User: What chemical problem does a nanobody face at this site on a bacterial cytoplasmic protein?

The target sequence is: MVIGVLELDIRLFSPNSLKDKRSIIKRLISRVRNTFNVSVSEIGYQDLWQRALVGVALITTERSFAQRVLSKIMRFVEKERDISLIDSKMEVL

The starting nanobody is: QLQLVESGGGLVQAGGSMRLSCAASRNIGNGLNGWHRQAPGKQRELVAKILRTDINYADSVKGRFTISRDNTKNTVYLQMNSLKVEDTAVYYCAAWSIKDDKFYWGQGTQVTVSS

Advisor: The site mixes exposed hydrophobic side chains, such as target F13 and I86, with charged ones, including R11, R51, E78 and R81. A binder has to cover the greasy parts while giving nearby charges and backbone groups partners to replace the water it displaces. All structures and binding effects here are computed estimates, and none has been tested in an experiment. Positions are numbered sequentially along each chain, without an antibody numbering scheme.

User: Does K to S at binder position 49 compromise recognition of the target?

Advisor: Yes, predicted recognition is severely compromised. K49 in CDR2 lies against target F13 and R81, and hydrogen bonds to S84 and the backbone of E80, R81 and I83. The serine candidate has no reliable modeled pose, but its side chain is probably too short to reach those partners.

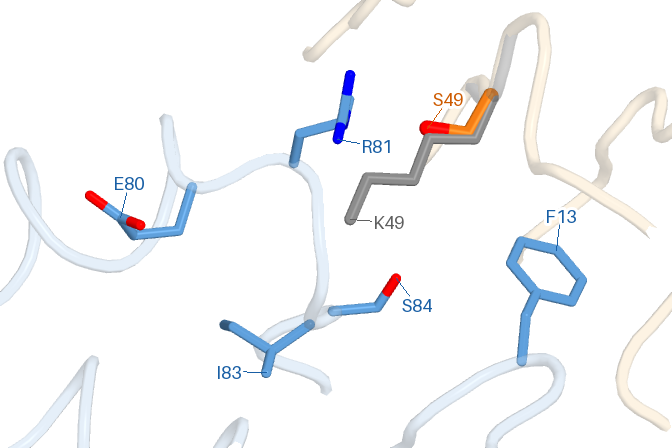
K to S at position 49 is overlaid on the earlier pose, with the old side chain gray, the new one orange, and target F13, E80, R81, I83 and S84 blue. The close-ups each come from a single predicted structure, whose polar contacts are dashed; the text goes by what most predictions agree on, which may be fewer bonds.

User: Will N to K at position 56 let the binder engage the target more strongly?

Advisor: No, it is predicted to engage less strongly. N56 in CDR2 hydrogen bonds to the backbone of target K79. Where the lysine would sit is uncertain, though a positive charge may be unwelcome near target K79 and R81.

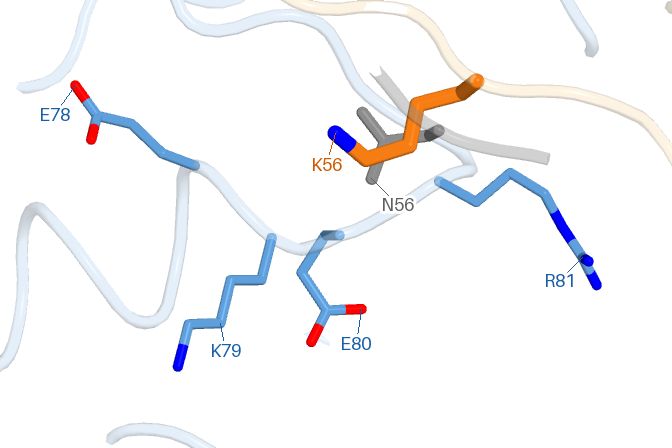
N to K at position 56 is shown with target E78, K79, E80 and R81.

User: So if I introduce R to H at position 52, does binding go down?

Advisor: Yes, predicted binding drops. R52 in CDR2 hydrogen bonds to the backbone of target L85 and I86, on a strand. The histidine candidate cannot be placed with confidence, and its shorter side chain may fail to reach that backbone.

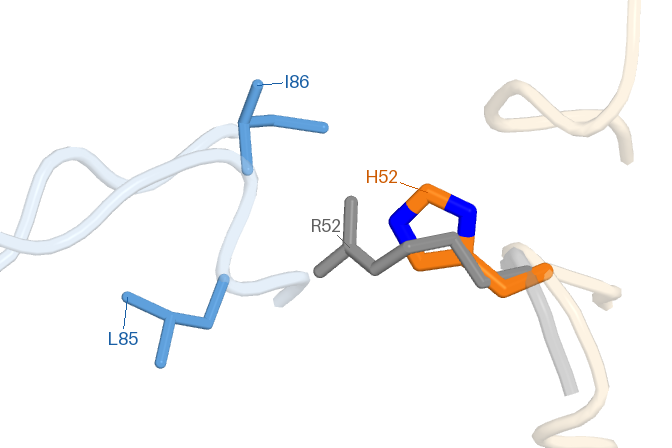
R to H at position 52 is shown with target L85 and I86.

User: What consequence does F to V at position 103 have for binding?

Advisor: Binding is expected to become weaker. F103 in CDR3 nestles against target R11, L12, F13 and Q50. The new contacts are unresolved, but a small, branched valine probably cannot cover the surface that the flat ring does.

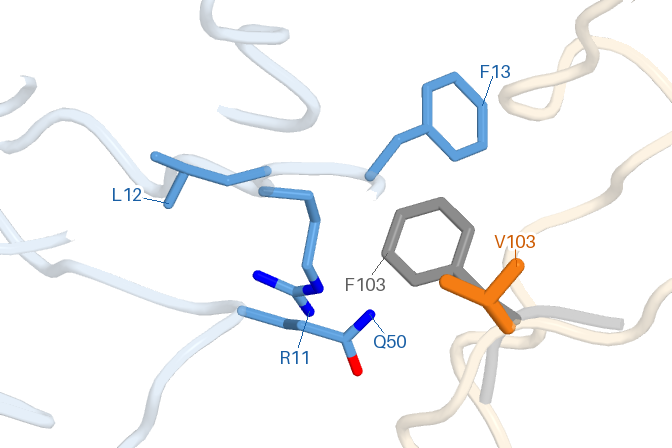
F to V at position 103 is shown with target R11, L12, F13 and Q50.

User: Is R to F at position 52 harmful or helpful?

Advisor: Very harmful, according to the prediction, and no dependable pose emerges. A phenylalanine side chain has no hydrogen bond donor, so it presumably cannot replace arginine's bonds to the backbone of target L85 and I86.

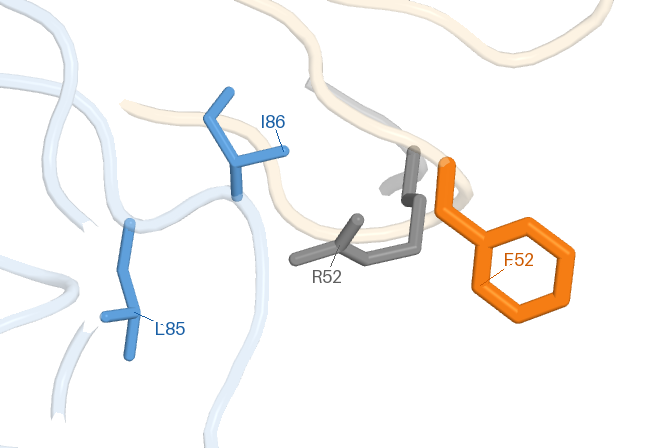
R to F at position 52 is shown with target L85 and I86.

User: Do L to P at position 32 and A to E at position 58 together compromise recognition?

Advisor: Yes, modeled recognition is compromised. L32 in CDR1 rests on target F13, S84 and I86, while A58 in CDR2 only grazes target R81. Proline could distort the loop and remove hydrophobic cover, but the pose is uncertain and neither mutation can be blamed alone.

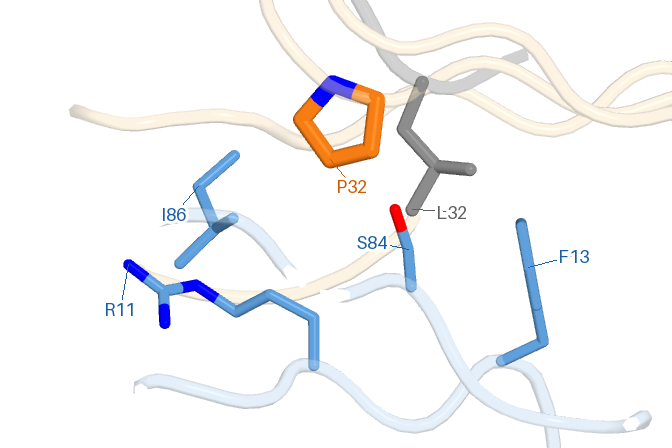
L to P at position 32 is shown with target R11, F13, S84 and I86.

User: Will K to E at position 49 let the binder engage more strongly?

Advisor: No, far less strongly in the prediction, with no trustworthy placement. Lysine donates hydrogen bonds to the target backbone at E80, R81 and I83. A negatively charged glutamate cannot donate to carbonyl oxygens. Taken with serine, this suggests that the position needs both reach and a donor.

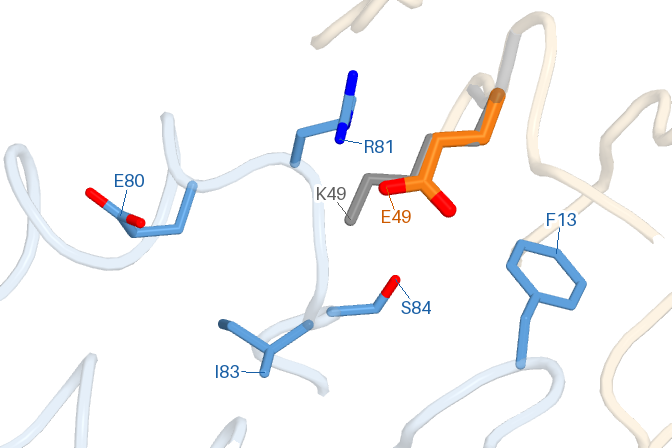
K to E at position 49 is overlaid on the earlier pose, with target F13, E80, R81, I83 and S84.

User: If I introduce F to N at position 103, does binding go down?

Advisor: Yes, it is predicted to drop. The ring that meets target R11, L12, F13 and Q50 is gone, and asparagine's contacts cannot be assigned. Since a polar and a small hydrophobic replacement both do worse, the broad aromatic face is probably what matters.

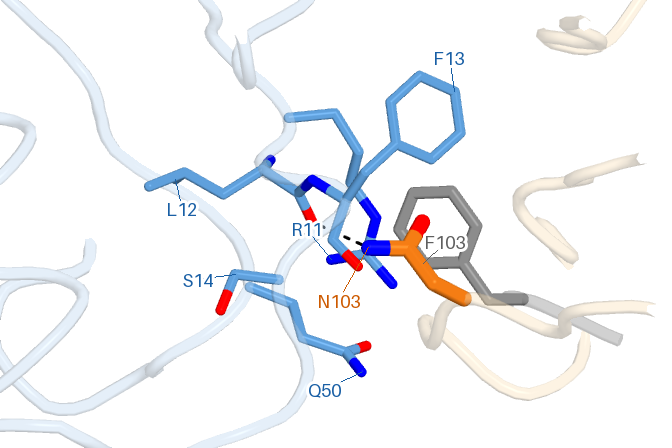
F to N at position 103 is shown with target R11, L12, F13, S14 and Q50.

User: What does A to V at position 94 do to binding?

Advisor: Computed binding becomes weaker. A94 in CDR3 sits against target F13, which binder L32, H36, L46, K49 and F103 also surround. Valine's extra bulk may crowd this space, although there is no reliable structure to confirm a clash.

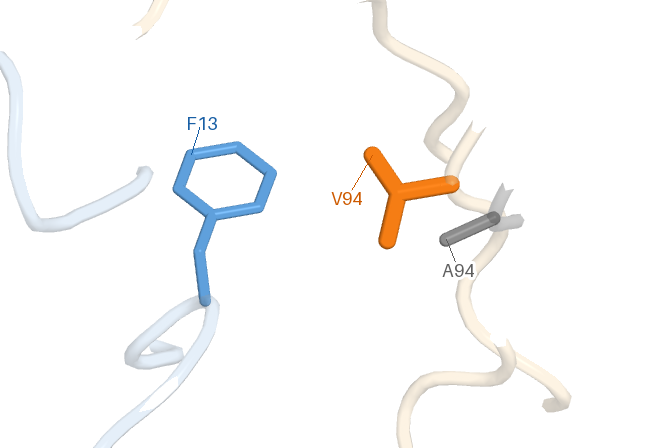
A to V at position 94 is shown with target F13.

User: Is R to V at position 52 harmful or helpful?

Advisor: Very harmful, the prediction suggests, and the binding geometry is unclear. Valine has neither the length nor the donors to bond with the backbone of target L85 and I86. Histidine can donate a hydrogen bond, which may be why it costs less than valine or phenylalanine.

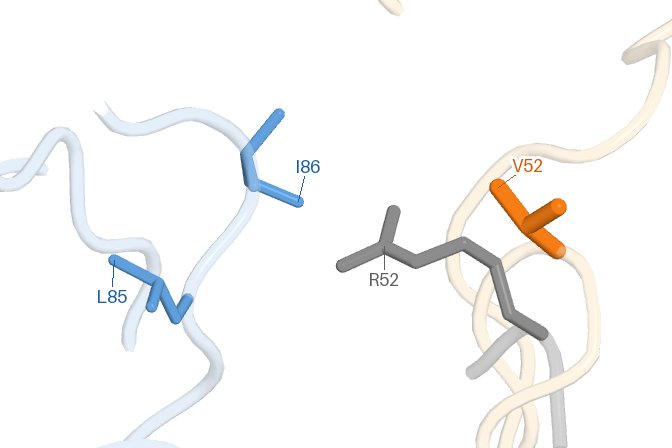
R to V at position 52 is shown with target L85 and I86.

User: Does R to V at position 52, combined with W to Y at position 96, compromise recognition?

Advisor: Yes, predicted recognition suffers greatly. W96 in CDR3 leans on target R11 and I86, and this candidate has no settled pose to compare. The mutation at 52 is already very damaging alone, so little can be inferred about tyrosine. The starting nanobody remains the best design so far.

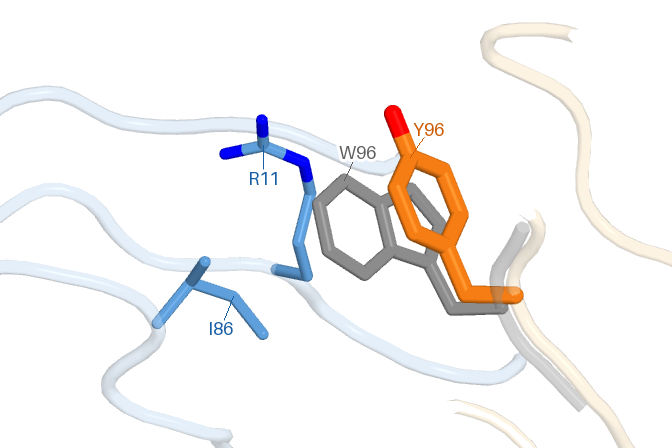
W to Y at position 96 is overlaid on the earlier pose, with target R11 and I86.

User: Will Y to E at position 57 let the binder engage more strongly?

Advisor: No, it is expected to engage about as strongly. Either residue at this CDR2 position only brushes target R81, and glutamate forms no salt bridge with it. The side chain seems peripheral, and the mutation is not kept.

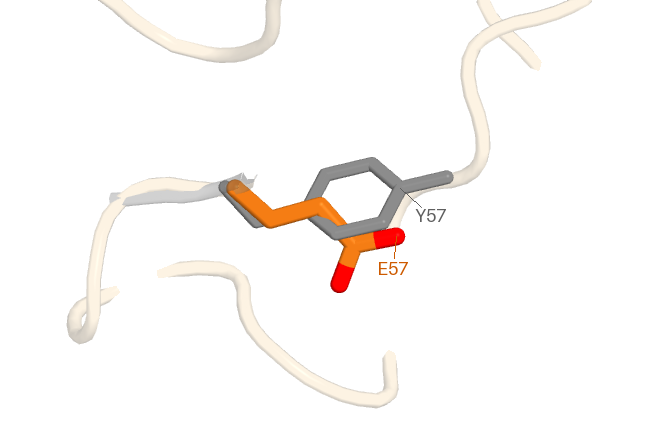
Y to E at position 57 is shown, with no target residue close enough to draw.

User: So if I introduce W to F at position 96, does binding go down?

Advisor: No, predicted binding goes up sharply. F96 touches target R11 and I86, just as tryptophan does, but nearby contacts shift. Binder I98 gains contact with target I86, binder L51 trades target I86 for S84, and binder R52 loses its bond to the I86 backbone. The smaller ring may let CDR3 settle more comfortably, though the contacts do not fully explain so large a gain. This candidate becomes the best design so far.

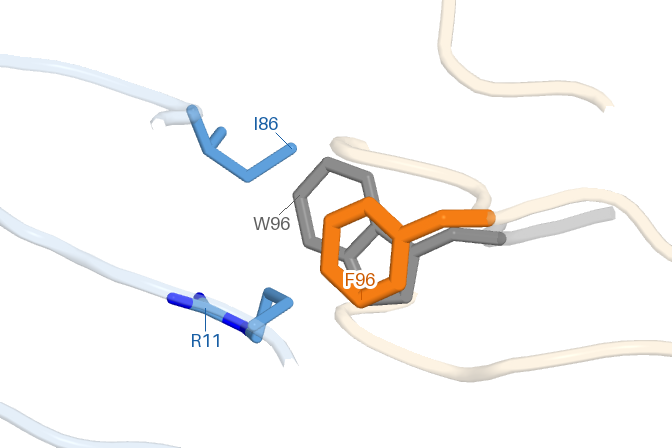
W to F at position 96 is shown with target R11 and I86.

User: What consequence does I to K at position 98 have for that design's binding?

Advisor: Modeled binding becomes stronger. Lysine keeps this CDR3 position's contact with target I86 and adds a salt bridge to target D87. Its hydrocarbon stem and charged tip appear to suit a strand where a hydrophobic residue adjoins an acidic one. K98 is carried forward with F96.

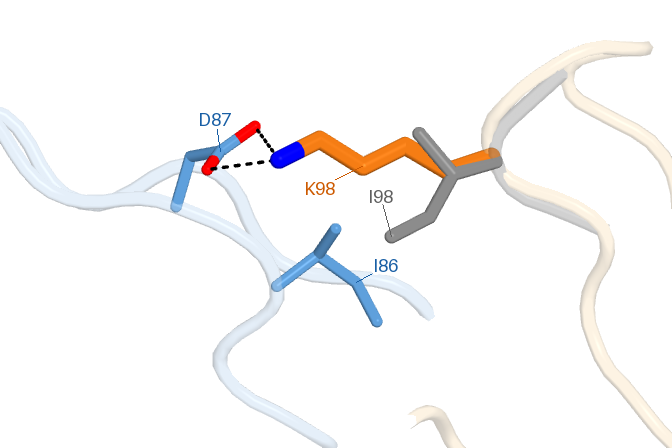
I to K at position 98 is shown with target I86 and D87.

User: Are N to Y at position 33 and N to V at position 56, taken together, harmful or helpful?

Advisor: Helpful, going by the prediction. Position 33 in CDR1 has only marginal contact with target F13, before and after. In the best design so far, N56 bonds to the backbone of target K79 and also rests against R81. Valine gives up that bond and lies against both residues, perhaps suiting their hydrocarbon portions. Binder R52 also regains its bond to the target I86 backbone, while binder L51 eases off target S84. Neither mutation is isolated, so the credit goes to the pair, and both are kept.

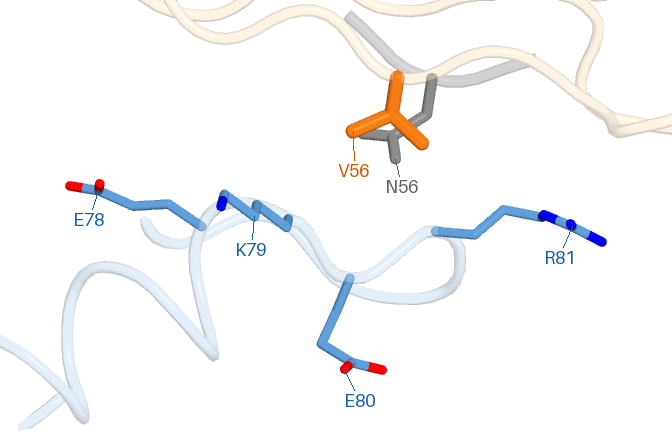
N to V at position 56 is shown with target E78, K79, E80 and R81.

User: Do L to V at position 51 and A to V at position 58 compromise recognition?

Advisor: Yes, predicted recognition is poorer than in the best design so far. In CDR2, L51 skims target S84, L85 and I86, whereas V51 skims only L85. Position 58 stays at the fringe of target R81. Binder R52 gains a salt bridge to target E78, yet the candidate does worse, so the contacts offer no clear explanation. Neither mutation is kept.

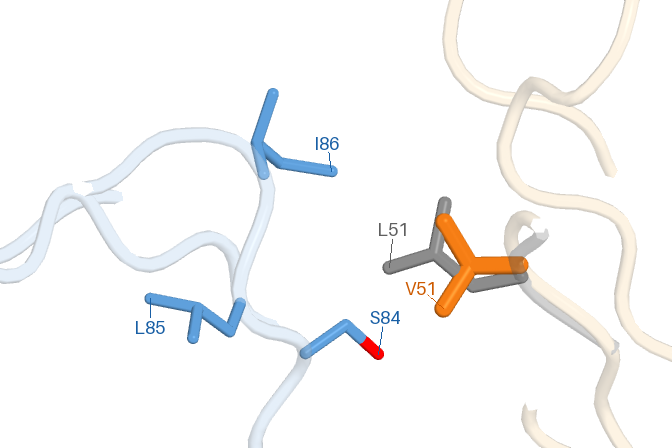
L to V at position 51 is shown with target S84, L85 and I86.

User: Which design is best overall?

Advisor: It is the one with N to Y at position 33, N to V at position 56, W to F at position 96 and I to K at position 98. It is predicted to bind far better than the start, and its interface is modeled with confidence.

Its sequence is: QLQLVESGGGLVQAGGSMRLSCAASRNIGNGLYGWHRQAPGKQRELVAKILRTDIVYADSVKGRFTISRDNTKNTVYLQMNSLKVEDTAVYYCAAFSKKDDKFYWGQGTQVTVSS

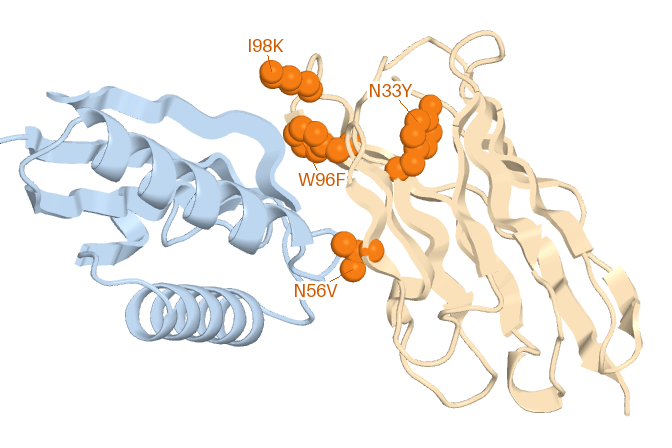
The whole final complex is shown with the target pale blue, the binder pale orange, and side chains that differ from the start as orange spheres.

User: What does this target want from a binder?

Advisor: The predictions favor a snug, largely hydrophobic enclosure for target F13, formed by binder L32, H36, K49, A94, F103 and W105, with a small residue at 94 and an aromatic ring at 103. At binder position 96, against target R11 and I86, they prefer phenylalanine to tryptophan.

They also favor long hydrogen bond donors, binder K49 and R52, to meet the target backbone. Complementary charges accompany these: binder K98 pairs with target D87, binder D101 with target R11 and R51, and binder D59 with target R81, although only K98 is supported by a mutation of its own. Binder V56, against target K79 and R81, is favored in combination with Y33.

The changes to avoid most are those that strip the donor from 49 or 52. Predicted binding also suffers from losing the ring at 103, enlarging 94 to valine, or placing lysine at 56 beside the target's own positive charges.